Target, signal recognition particle 19 kDa protein from an unclassified Candidatus Bathyarchaeota archaeon: MKRINGLVIWPAYIDSNKSRSQGRRIPRKLAVKAPKLDEIAKAAKELGFTPKIYPEKAYPRAPYEKSGVVIVTGKIKKTDFIKKLAAKILEARQARERFK

Starting binder, a 126-residue nanobody (VHH): QVQLVESGGGLVQAGGSLRLSCAASGNSIFIINAGWYRQTPGSQRELVATIGNSSFGGAGNTNYVDSVKGRFTISGDNAKNTVYLQMSSLKPEDTAVYYCNLRAVVLTGDYRGDYWGQGTQVTVSS

The two are predicted to dock like this:
């Protein structure tokens, strides 16, 4: 029970396909479509944090949907952090589109 | 909401160097990507260099117009919300008004926007 130390980041928090009741915690206009665990982890690493992926964890509001979760160690305001994660994912997707 | 403060322009002889700065003022700004553009009278504003936030500390996702490759370096400092253009080996054809552009999120106000500086003159004498 005590093994999770850090910021718990569910993909639903930043997913533009989710309503707030479904778990989105940032405005839809700042969110990204269907964020993947590896995108969240890479964004967290680029922000200077240490991510760990737990791919089989189920979001409590949707226990039958095993979305996975990313746990991040570090000191940052969680609401600011998840907005920065979404922005970093958007940047990475746009850069990949340019190099295709 | 977001104010850009540009500095570092001026008059310089050919072969010289200038360092342009573009600082975003305001609380809780997160720069997504940035660029420098330049414009001469009667012409369209043209891209000079771009940088993504992941490359602020060094090499990475940067892009330069061919005429400045090897002479100009774009960089950023997340702690200061500032983007730089180091210009070296300047030529008279580099004479222009230089504009910074920032795409950023205002974290406290939940805005994502596209912001431009007022421009700074760079004049390179022969």
């Amino acid at each position: 029970m005590k093994r999770i130390n850090g910021l718990v980041i569910w993909p639903a928090y930043i997913d533009s396909n989710k309503s707030r009741s479904q778990g989105r915690r940032i405005p839809r206009k700042l969110a990204v479509k269907a964020p993947k665990l590896d995108e969240i982890a890479k964004a967290a690493k680029e922000l200077g944090f240490t991510p760990k992926i737990y791919p089989e964890k189920a979001y409590p509001r949707a226990p039958y949907e095993k979305s996975g979760v990313v746990i991040v160690t570090g000191k940052i305001k969680k609401t600011d952090f998840i907005k920065k994660l979404a922005a970093k994912i958007l940047e990475a997707r746009q850069a990949r589109e340019r190099f295709k | 909401q977001v104010q850009l403060v540009e500095s570092g322009g001026g008059l310089v002889q050919a072969g010289g160097s200038l360092r342009l700065s573009c600082a975003a003022s305001g609380n809780s700004i997160f720069i997504i990507n940035a660029g420098w553009y330049r414009q001469t009278p009667g012409s369209q504003r043209e891209l000079v260099a771009t940088i993504g936030n992941s490359s602020f500390g060094g090499a990475g996702n940067t892009n330069y117009v061919d005429s400045v490759k090897g002479r100009f370096t774009i960089s950023g400092d997340n702690a200061k919300n500032t983007v730089y253009l180091q210009m070296s080996s300047l030529k008279p054809e580099d004479t222009a008004v230089y504009y910074c552009n920032l795409r950023a999120v205002v974290l406290t106000g939940d805005y994502r926007g596209d912001y431009w500086g007022q421009g700074t003159q760079v004049t390179v004498s022969s």

The site is mostly helical. One side is formed by the target's Lys29 and Leu30, with Pro27 in a nearby loop, and another by Glu46 and Leu47. The remainder runs through Asp80, Lys83, Lys84, Ala87, Lys88, Leu90, Glu91, Gln94 and Arg98, mixing charged groups with small nonpolar patches. The nanobody meets this surface with all three CDR loops.

Every structure here is a prediction and every binding outcome is inferred from those structures, with nothing measured. Residues are numbered sequentially along each chain, without an antibody numbering scheme. All edits are in the binder, and each variant is built on and compared with the parent, meaning the best design so far.

With L107R in CDR3, the modelled complex seems much more loosely bound. The parent's Leu107 rests against the target's Asp80, Lys83 and Lys84 and makes a backbone hydrogen bond to Lys83, whereas the variant has no reliable placement. Lysine stems offer a greasy surface that suits leucine, and arginine probably fits it poorly while bringing positive charge toward both lysines. Leu107 stays.

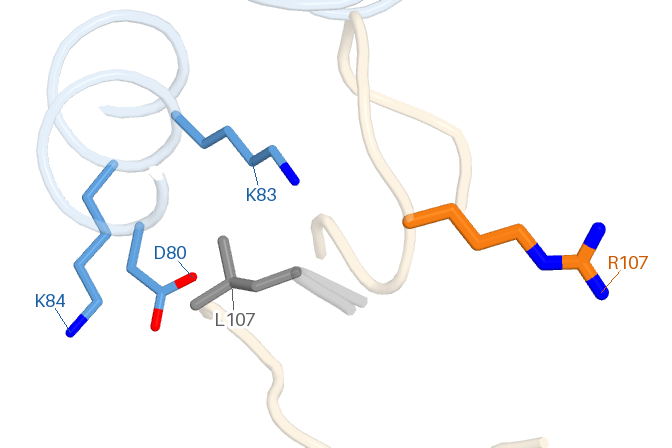
L107R by the target's Asp80, Lys83 and Lys84, with the variant overlaid on the parent's pose; in close-ups the old side chain is gray, the new one orange and target residues blue. Each close-up shows one of several predicted models, with close polar atoms joined by dashes; only those that persist from model to model count as bonds in the text.

Checked in silico, V105A in CDR3 looks like a major downgrade. Val105 leans on the target's Leu30, and with alanine the binding position becomes uncertain. The two lost methyl groups may be needed to cover that nonpolar spot or to support the loop's shape. The edit is dropped.

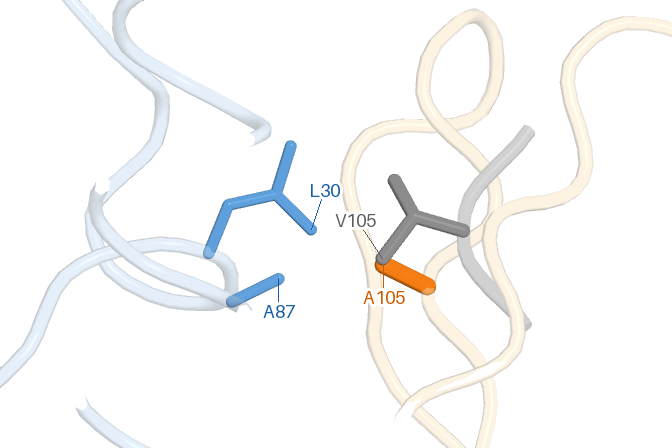
V105A with the target's Leu30 and Ala87.

Predicted binding, given D110F in CDR3, drops sharply. Asp110 lies against the target's Pro27 and Leu30, hydrogen-bonds through its backbone to Lys29 and forms a salt bridge with Lys83. The phenylalanine variant cannot be placed with confidence. Bulk and lost charge are both possible causes, and this variant alone cannot separate them. The parent is unchanged.

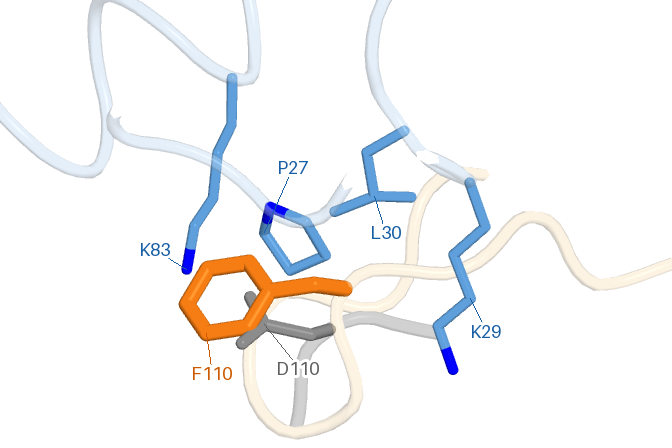
D110F overlaid on the parent's pose, with the target's Pro27, Lys29, Leu30 and Lys83.

Here F30L in CDR1 greatly lowers predicted binding. The ring of the binder's Phe30 nestles against the target's Leu47, Lys84 and Lys88, but leucine yields no dependable complex. Since leucine is also hydrophobic, the patch seems to need the size or flat shape of the ring. Phe30 is retained.

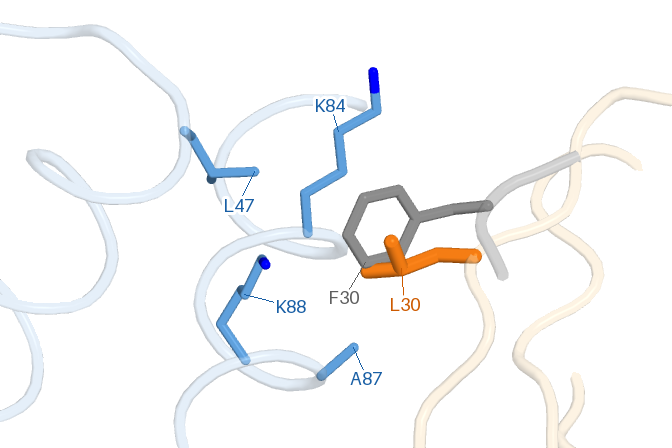
F30L with the target's Leu47, Lys84, Ala87 and Lys88.

The complex bearing F30Y in CDR1 and R112Y in CDR3 is likely far looser than with the parent. Tyrosine adds a polar hydroxyl to the ring at position 30. It also replaces Arg112, which hydrogen-bonds to the backbone of the target's Lys29 and lies along Leu30 and Leu90. No clear pose emerges, either edit could be responsible, and neither is kept.

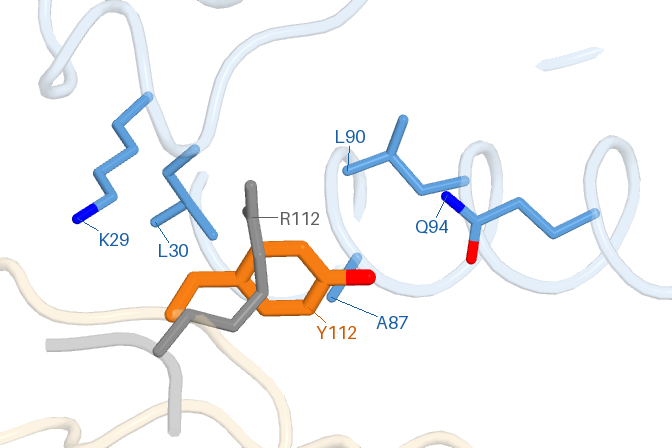
R112Y, one of the two edits, with the target's Lys29, Leu30, Ala87, Leu90 and Gln94.

The computed outcome of F30R with R112Y is a large loss of binding. Again the binder has no trustworthy position. Arginine at 30 would put a positive charge between the target's Lys84 and Lys88, a plausible penalty, but the simultaneous loss of Arg112 prevents assigning the blame. Both edits are discarded.

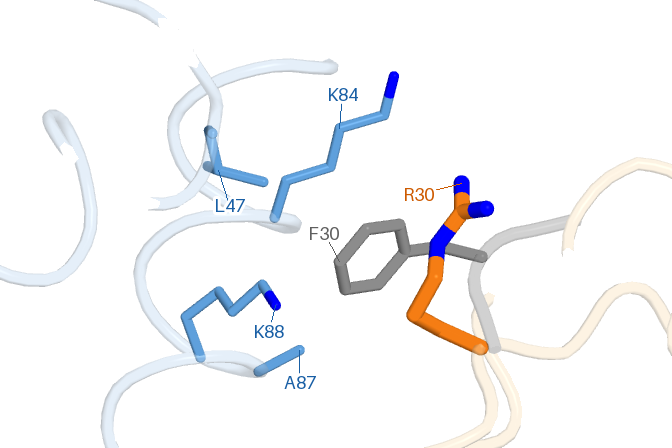
F30R, one of the two edits, with the target's Leu47, Lys84, Ala87 and Lys88.

With D110G, the modelled complex seems about as tightly bound. Glycine only grazes the target's Pro27, Leu30 and Lys83, giving up the salt bridge and the hydrogen bond to Lys29. Elsewhere, the binder's Arg103 no longer sits close to the like-charged target Arg98, which may compensate. Aspartate's charge thus appears dispensable, pointing to bulk as the trouble with phenylalanine. With no gain, the parent keeps Asp110.

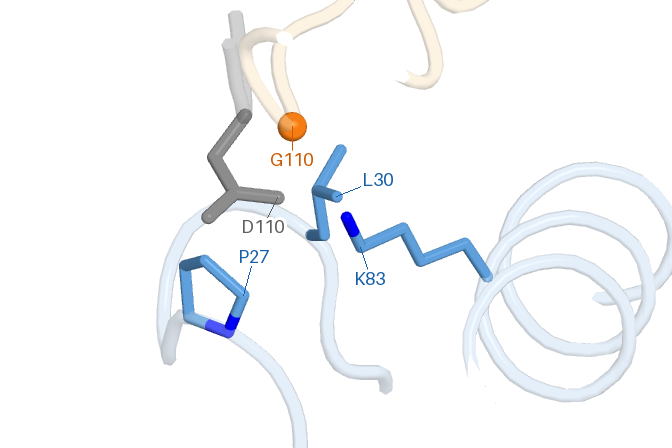
D110G with the target's Pro27, Leu30 and Lys83.

Modelled on its own, F30T looks like a severe downgrade. The variant has no well-defined pose. Threonine is short and partly polar, so it presumably cannot span the target's Leu47, Lys84 and Lys88 as the ring does. It is not carried forward.

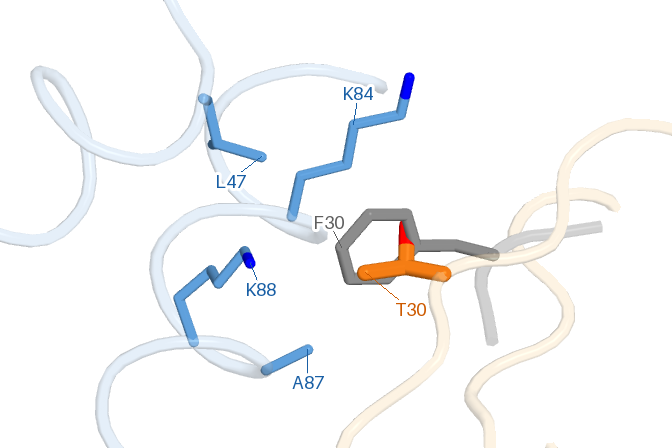
F30T with the target's Leu47, Lys84, Ala87 and Lys88.

Binding to the target, given I32V in CDR1, is predicted to rise. Ile32 touches the target's Ala87 and Glu91, and valine keeps both while adding Lys88. Losing a methyl group may let the loop settle closer to the helix without giving up a nonpolar, branched side chain. This variant becomes the parent.

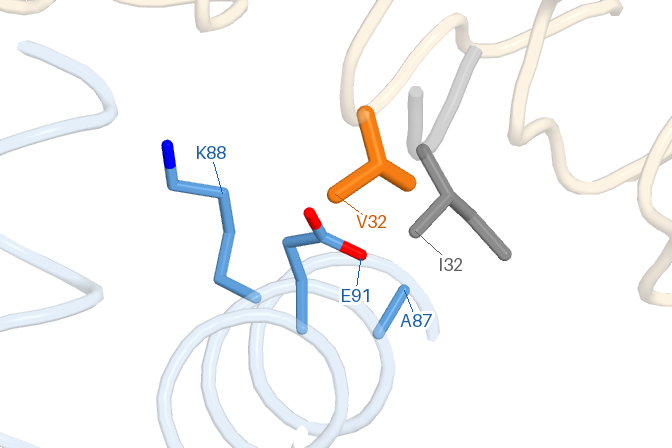
I32V with the target's Ala87, Lys88 and Glu91.

Here R112Y alone lowers computed binding. In the current parent, Arg112 hydrogen-bonds to the backbone of the target's Lys29 and Leu30 and rests on Leu30 and Leu90. Tyrosine lies on Ala87 and Leu90 without those bonds.

Other CDR3 contacts change too. Val105 gains contact with the target's Leu30 and Ala87, and Gly109 gains a backbone hydrogen bond to Lys83. However, Leu107 stops packing against Lys83, and Asp110 loses its bonds to Lys29 and Lys83. Arginine appears to hold the loop in register, and it stays.

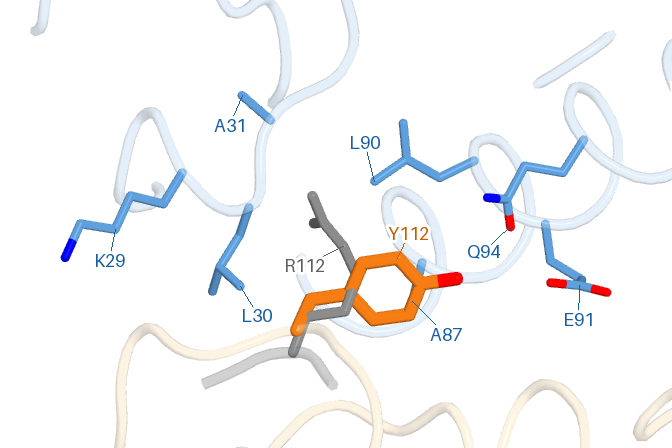
R112Y with the target's Lys29, Leu30, Ala31, Ala87, Leu90, Glu91 and Gln94.

The complex bearing Y111T in CDR3 is predicted to be tighter than with the parent. Tyr111 only brushes the target's Lys29 and Leu30, and threonine brushes Leu30 alone. The contacts do not explain the gain, though an effect on loop shape is possible. Thr111 joins Val32 in the new parent.

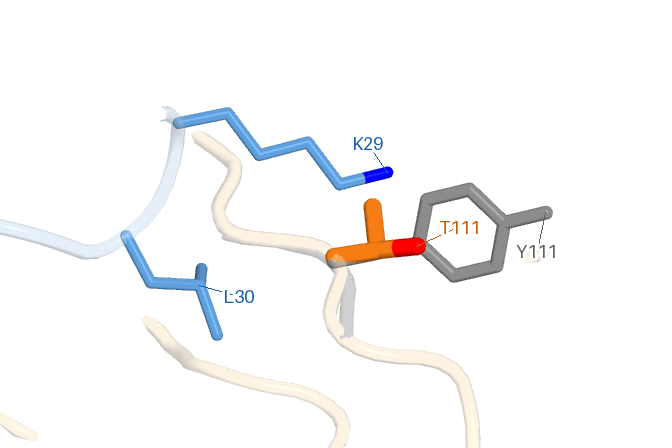
Y111T with the target's Lys29 and Leu30.

The predicted outcome of F30S is a steep loss of binding. Serine offers almost no nonpolar surface to the target's Leu47, Lys84 and Lys88, and the binder's placement becomes unreliable. As with leucine and threonine, a smaller side chain seems unable to stand in for the ring. The parent keeps Phe30.

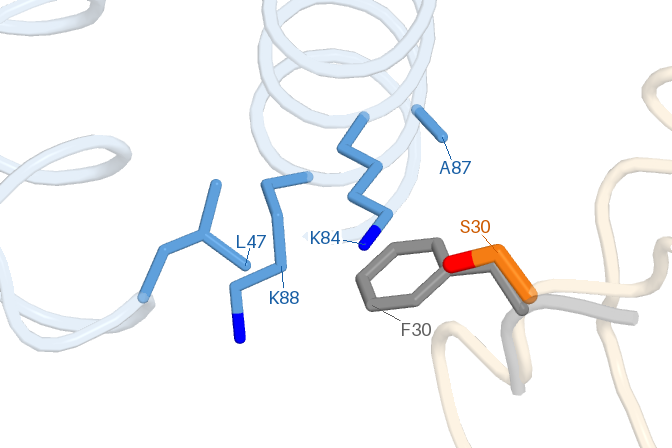
F30S overlaid on the parent's pose, with the target's Leu47, Lys84, Ala87 and Lys88.

With N33R in CDR1 and S54E in CDR2, the modelled complex seems more tightly bound. Asn33 touches and hydrogen-bonds to the target's Glu91, while arginine keeps the contact and makes a salt bridge instead. Ser54 rests against the target's Glu46, and glutamate does the same while forming a salt bridge with Lys88.

Each new charge also has a like-charged target neighbour, Arg98 for Arg33 and Glu46 for Glu54. The attractions apparently outweigh the repulsions overall, but neither edit is tested alone, so the gain belongs to the pair. Both enter the parent.

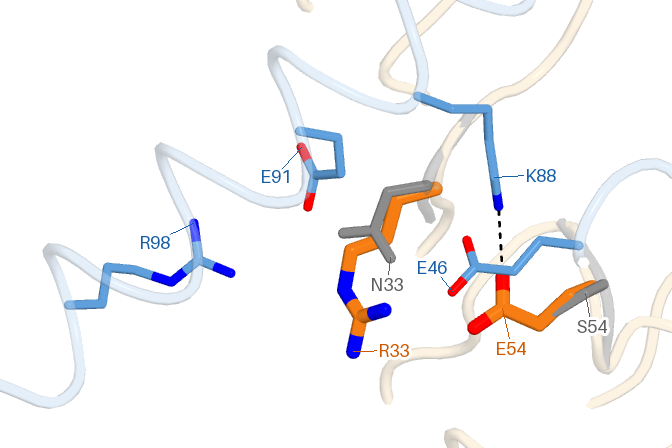
N33R and S54E with the target's Glu46, Lys88, Glu91 and Arg98.

Checked computationally, D110E looks like a downgrade. Glutamate preserves the salt bridge with the target's Lys83, the backbone hydrogen bond to Lys29 and the contact with Pro27. It now also packs against Lys83 but leaves Leu30. Glycine hardly touches Leu30 either and is tolerated, so the extra length is the likelier problem, in keeping with the phenylalanine result. Asp110 remains.

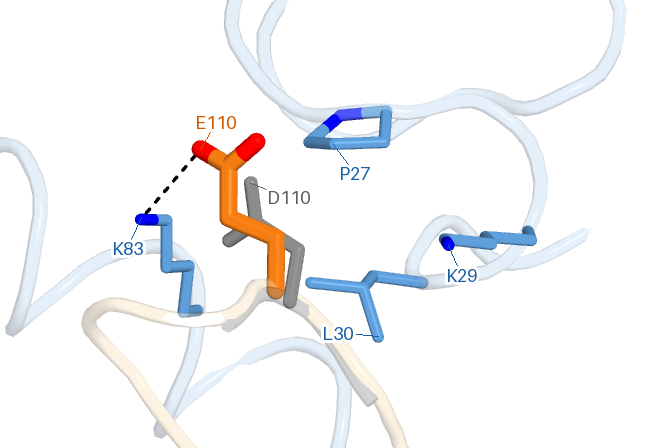
D110E with the target's Pro27, Lys29, Leu30 and Lys83.

Predicted binding, given F30Y and D110P, falls a long way. No credible pose is found, leaving the parent's contacts at both positions unaccounted for. The hydroxyl may not suit the patch around the target's Leu47, while proline restricts the backbone where Asp110 bonds to the target's Lys29. Neither edit is isolated, and neither is kept.

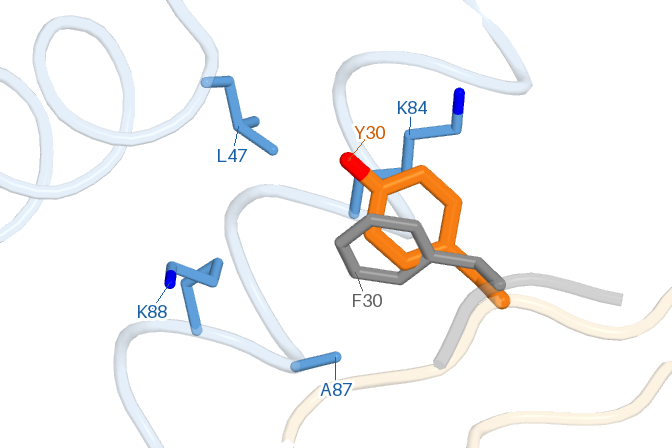
F30Y, one of the two edits, overlaid on the parent's pose with the target's Leu47, Lys84, Ala87 and Lys88.

Here G58K in CDR2 and R103F in CDR3 together keep predicted binding steady. Position 58 has no consistent target contact as glycine or lysine. Arg103 in this parent forms a salt bridge with the target's Glu91 but sits near Arg98. Phenylalanine trades both interactions for packing against Leu90 and Glu91, and the binder's Arg112 picks up contact with the target's Ala87. The exchange may roughly balance, and the parent stands.

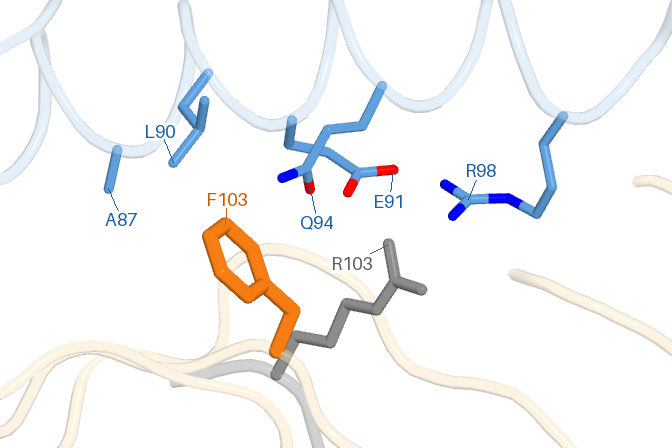
R103F, one of the two edits, with the target's Ala87, Leu90, Glu91, Gln94 and Arg98.

The complex bearing R112N is expected to be much looser than with the parent. The binder adopts a different pose, with Asn112 touching the target's Asn5 and hydrogen-bonding to the backbone of Gly6. Asparagine can donate hydrogen bonds, but is probably too short to reach the Lys29 backbone while covering Leu30 and Leu90. Arg112 is retained.

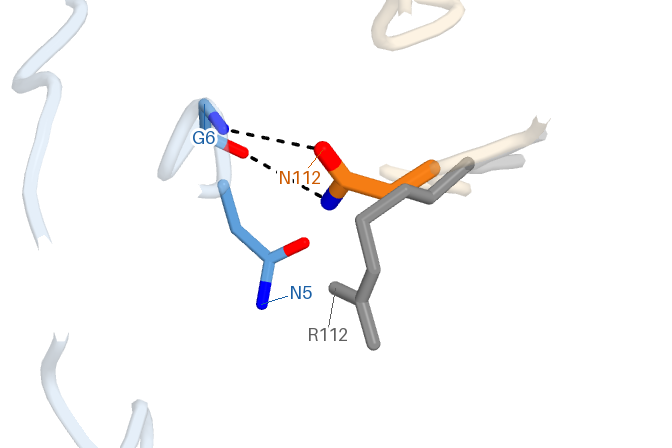
R112N with the target's Asn5 and Gly6, the parent overlaid on the new pose.

The computed outcome of L107V is a large loss of binding. Valine still touches the target's Asp80 and Lys84 and keeps the backbone hydrogen bond to Lys83, but no longer packs against that lysine. The visible change is modest for so large a drop. Taken with the arginine variant, it suggests that leucine's reach and nonpolar shape both matter. The edit is dropped.

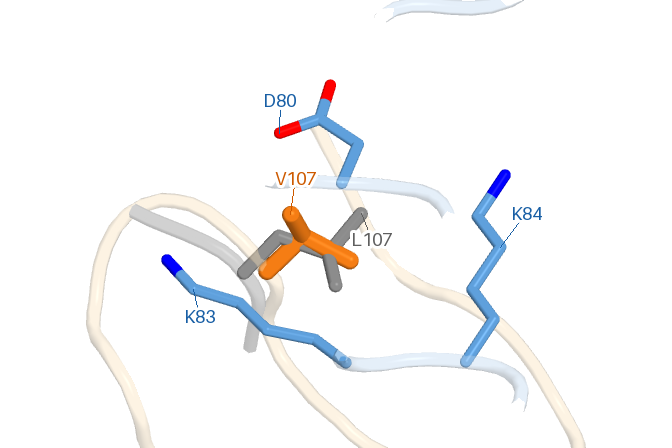
L107V with the target's Asp80, Lys83 and Lys84.

With R112T, the modelled complex seems far more loosely bound. The variant cannot be positioned reliably. Like asparagine, threonine presumably lacks the length to join the target's Lys29 backbone to the Leu30 and Leu90 surface. The parent is unchanged.

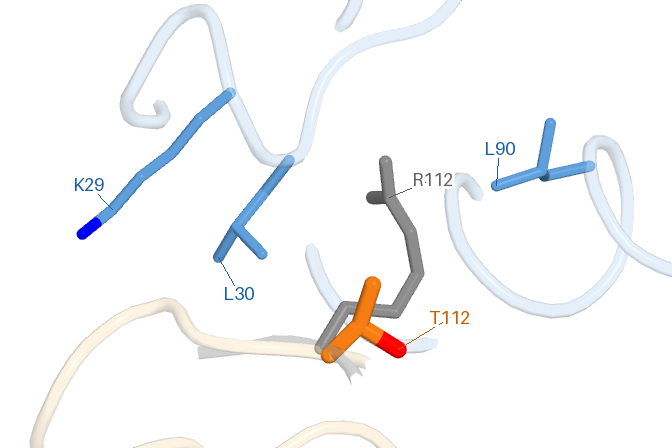
R112T overlaid on the parent's pose, with the target's Lys29, Leu30 and Leu90.

The best design overall carries I32V, N33R, S54E and Y111T. Its predicted binding is far better than that of the starting nanobody, although the modelled interface is only moderately confident.

Final binder: QVQLVESGGGLVQAGGSLRLSCAASGNSIFIVRAGWYRQTPGSQRELVATIGNESFGGAGNTNYVDSVKGRFTISGDNAKNTVYLQMSSLKPEDTAVYYCNLRAVVLTGDTRGDYWGQGTQVTVSS

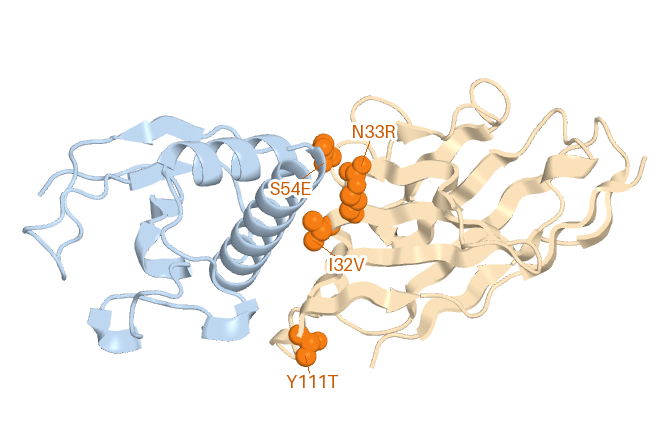
The whole final complex, with the target pale blue, the binder pale orange and side chains that differ from the start as orange spheres.

Against this target, the predictions favor preserving the binder's Phe30, Leu107 and Arg112. Position 30 wants a phenyl ring against the target's Leu47, Lys84 and Lys88, and position 107 wants leucine across Asp80, Lys83 and Lys84. Position 112 wants a long hydrogen-bond donor that reaches the target's Lys29 backbone while lying on Leu30 and Leu90. Val105 is also worth keeping, although it is not among the final model's main contacts.

Around these, the predictions favor a compact valine at 32 against the target's Ala87, Lys88 and Glu91, and threonine over tyrosine at 111. They also favor Arg33 and Glu54 together, facing the target's Glu91 and Lys88 respectively. Position 110 does best with aspartate or glycine. Position 103 appears to accept either arginine or phenylalanine, though the latter is only tested alongside G58K.

The changes to avoid, by these predictions, are smaller side chains at 30, 105, 107 or 112, arginine at 107, tyrosine at 112, and anything larger than aspartate at 110. Tyrosine or arginine at 30 and proline at 110 appear only in poorly performing pairs, so their individual effects remain uncertain.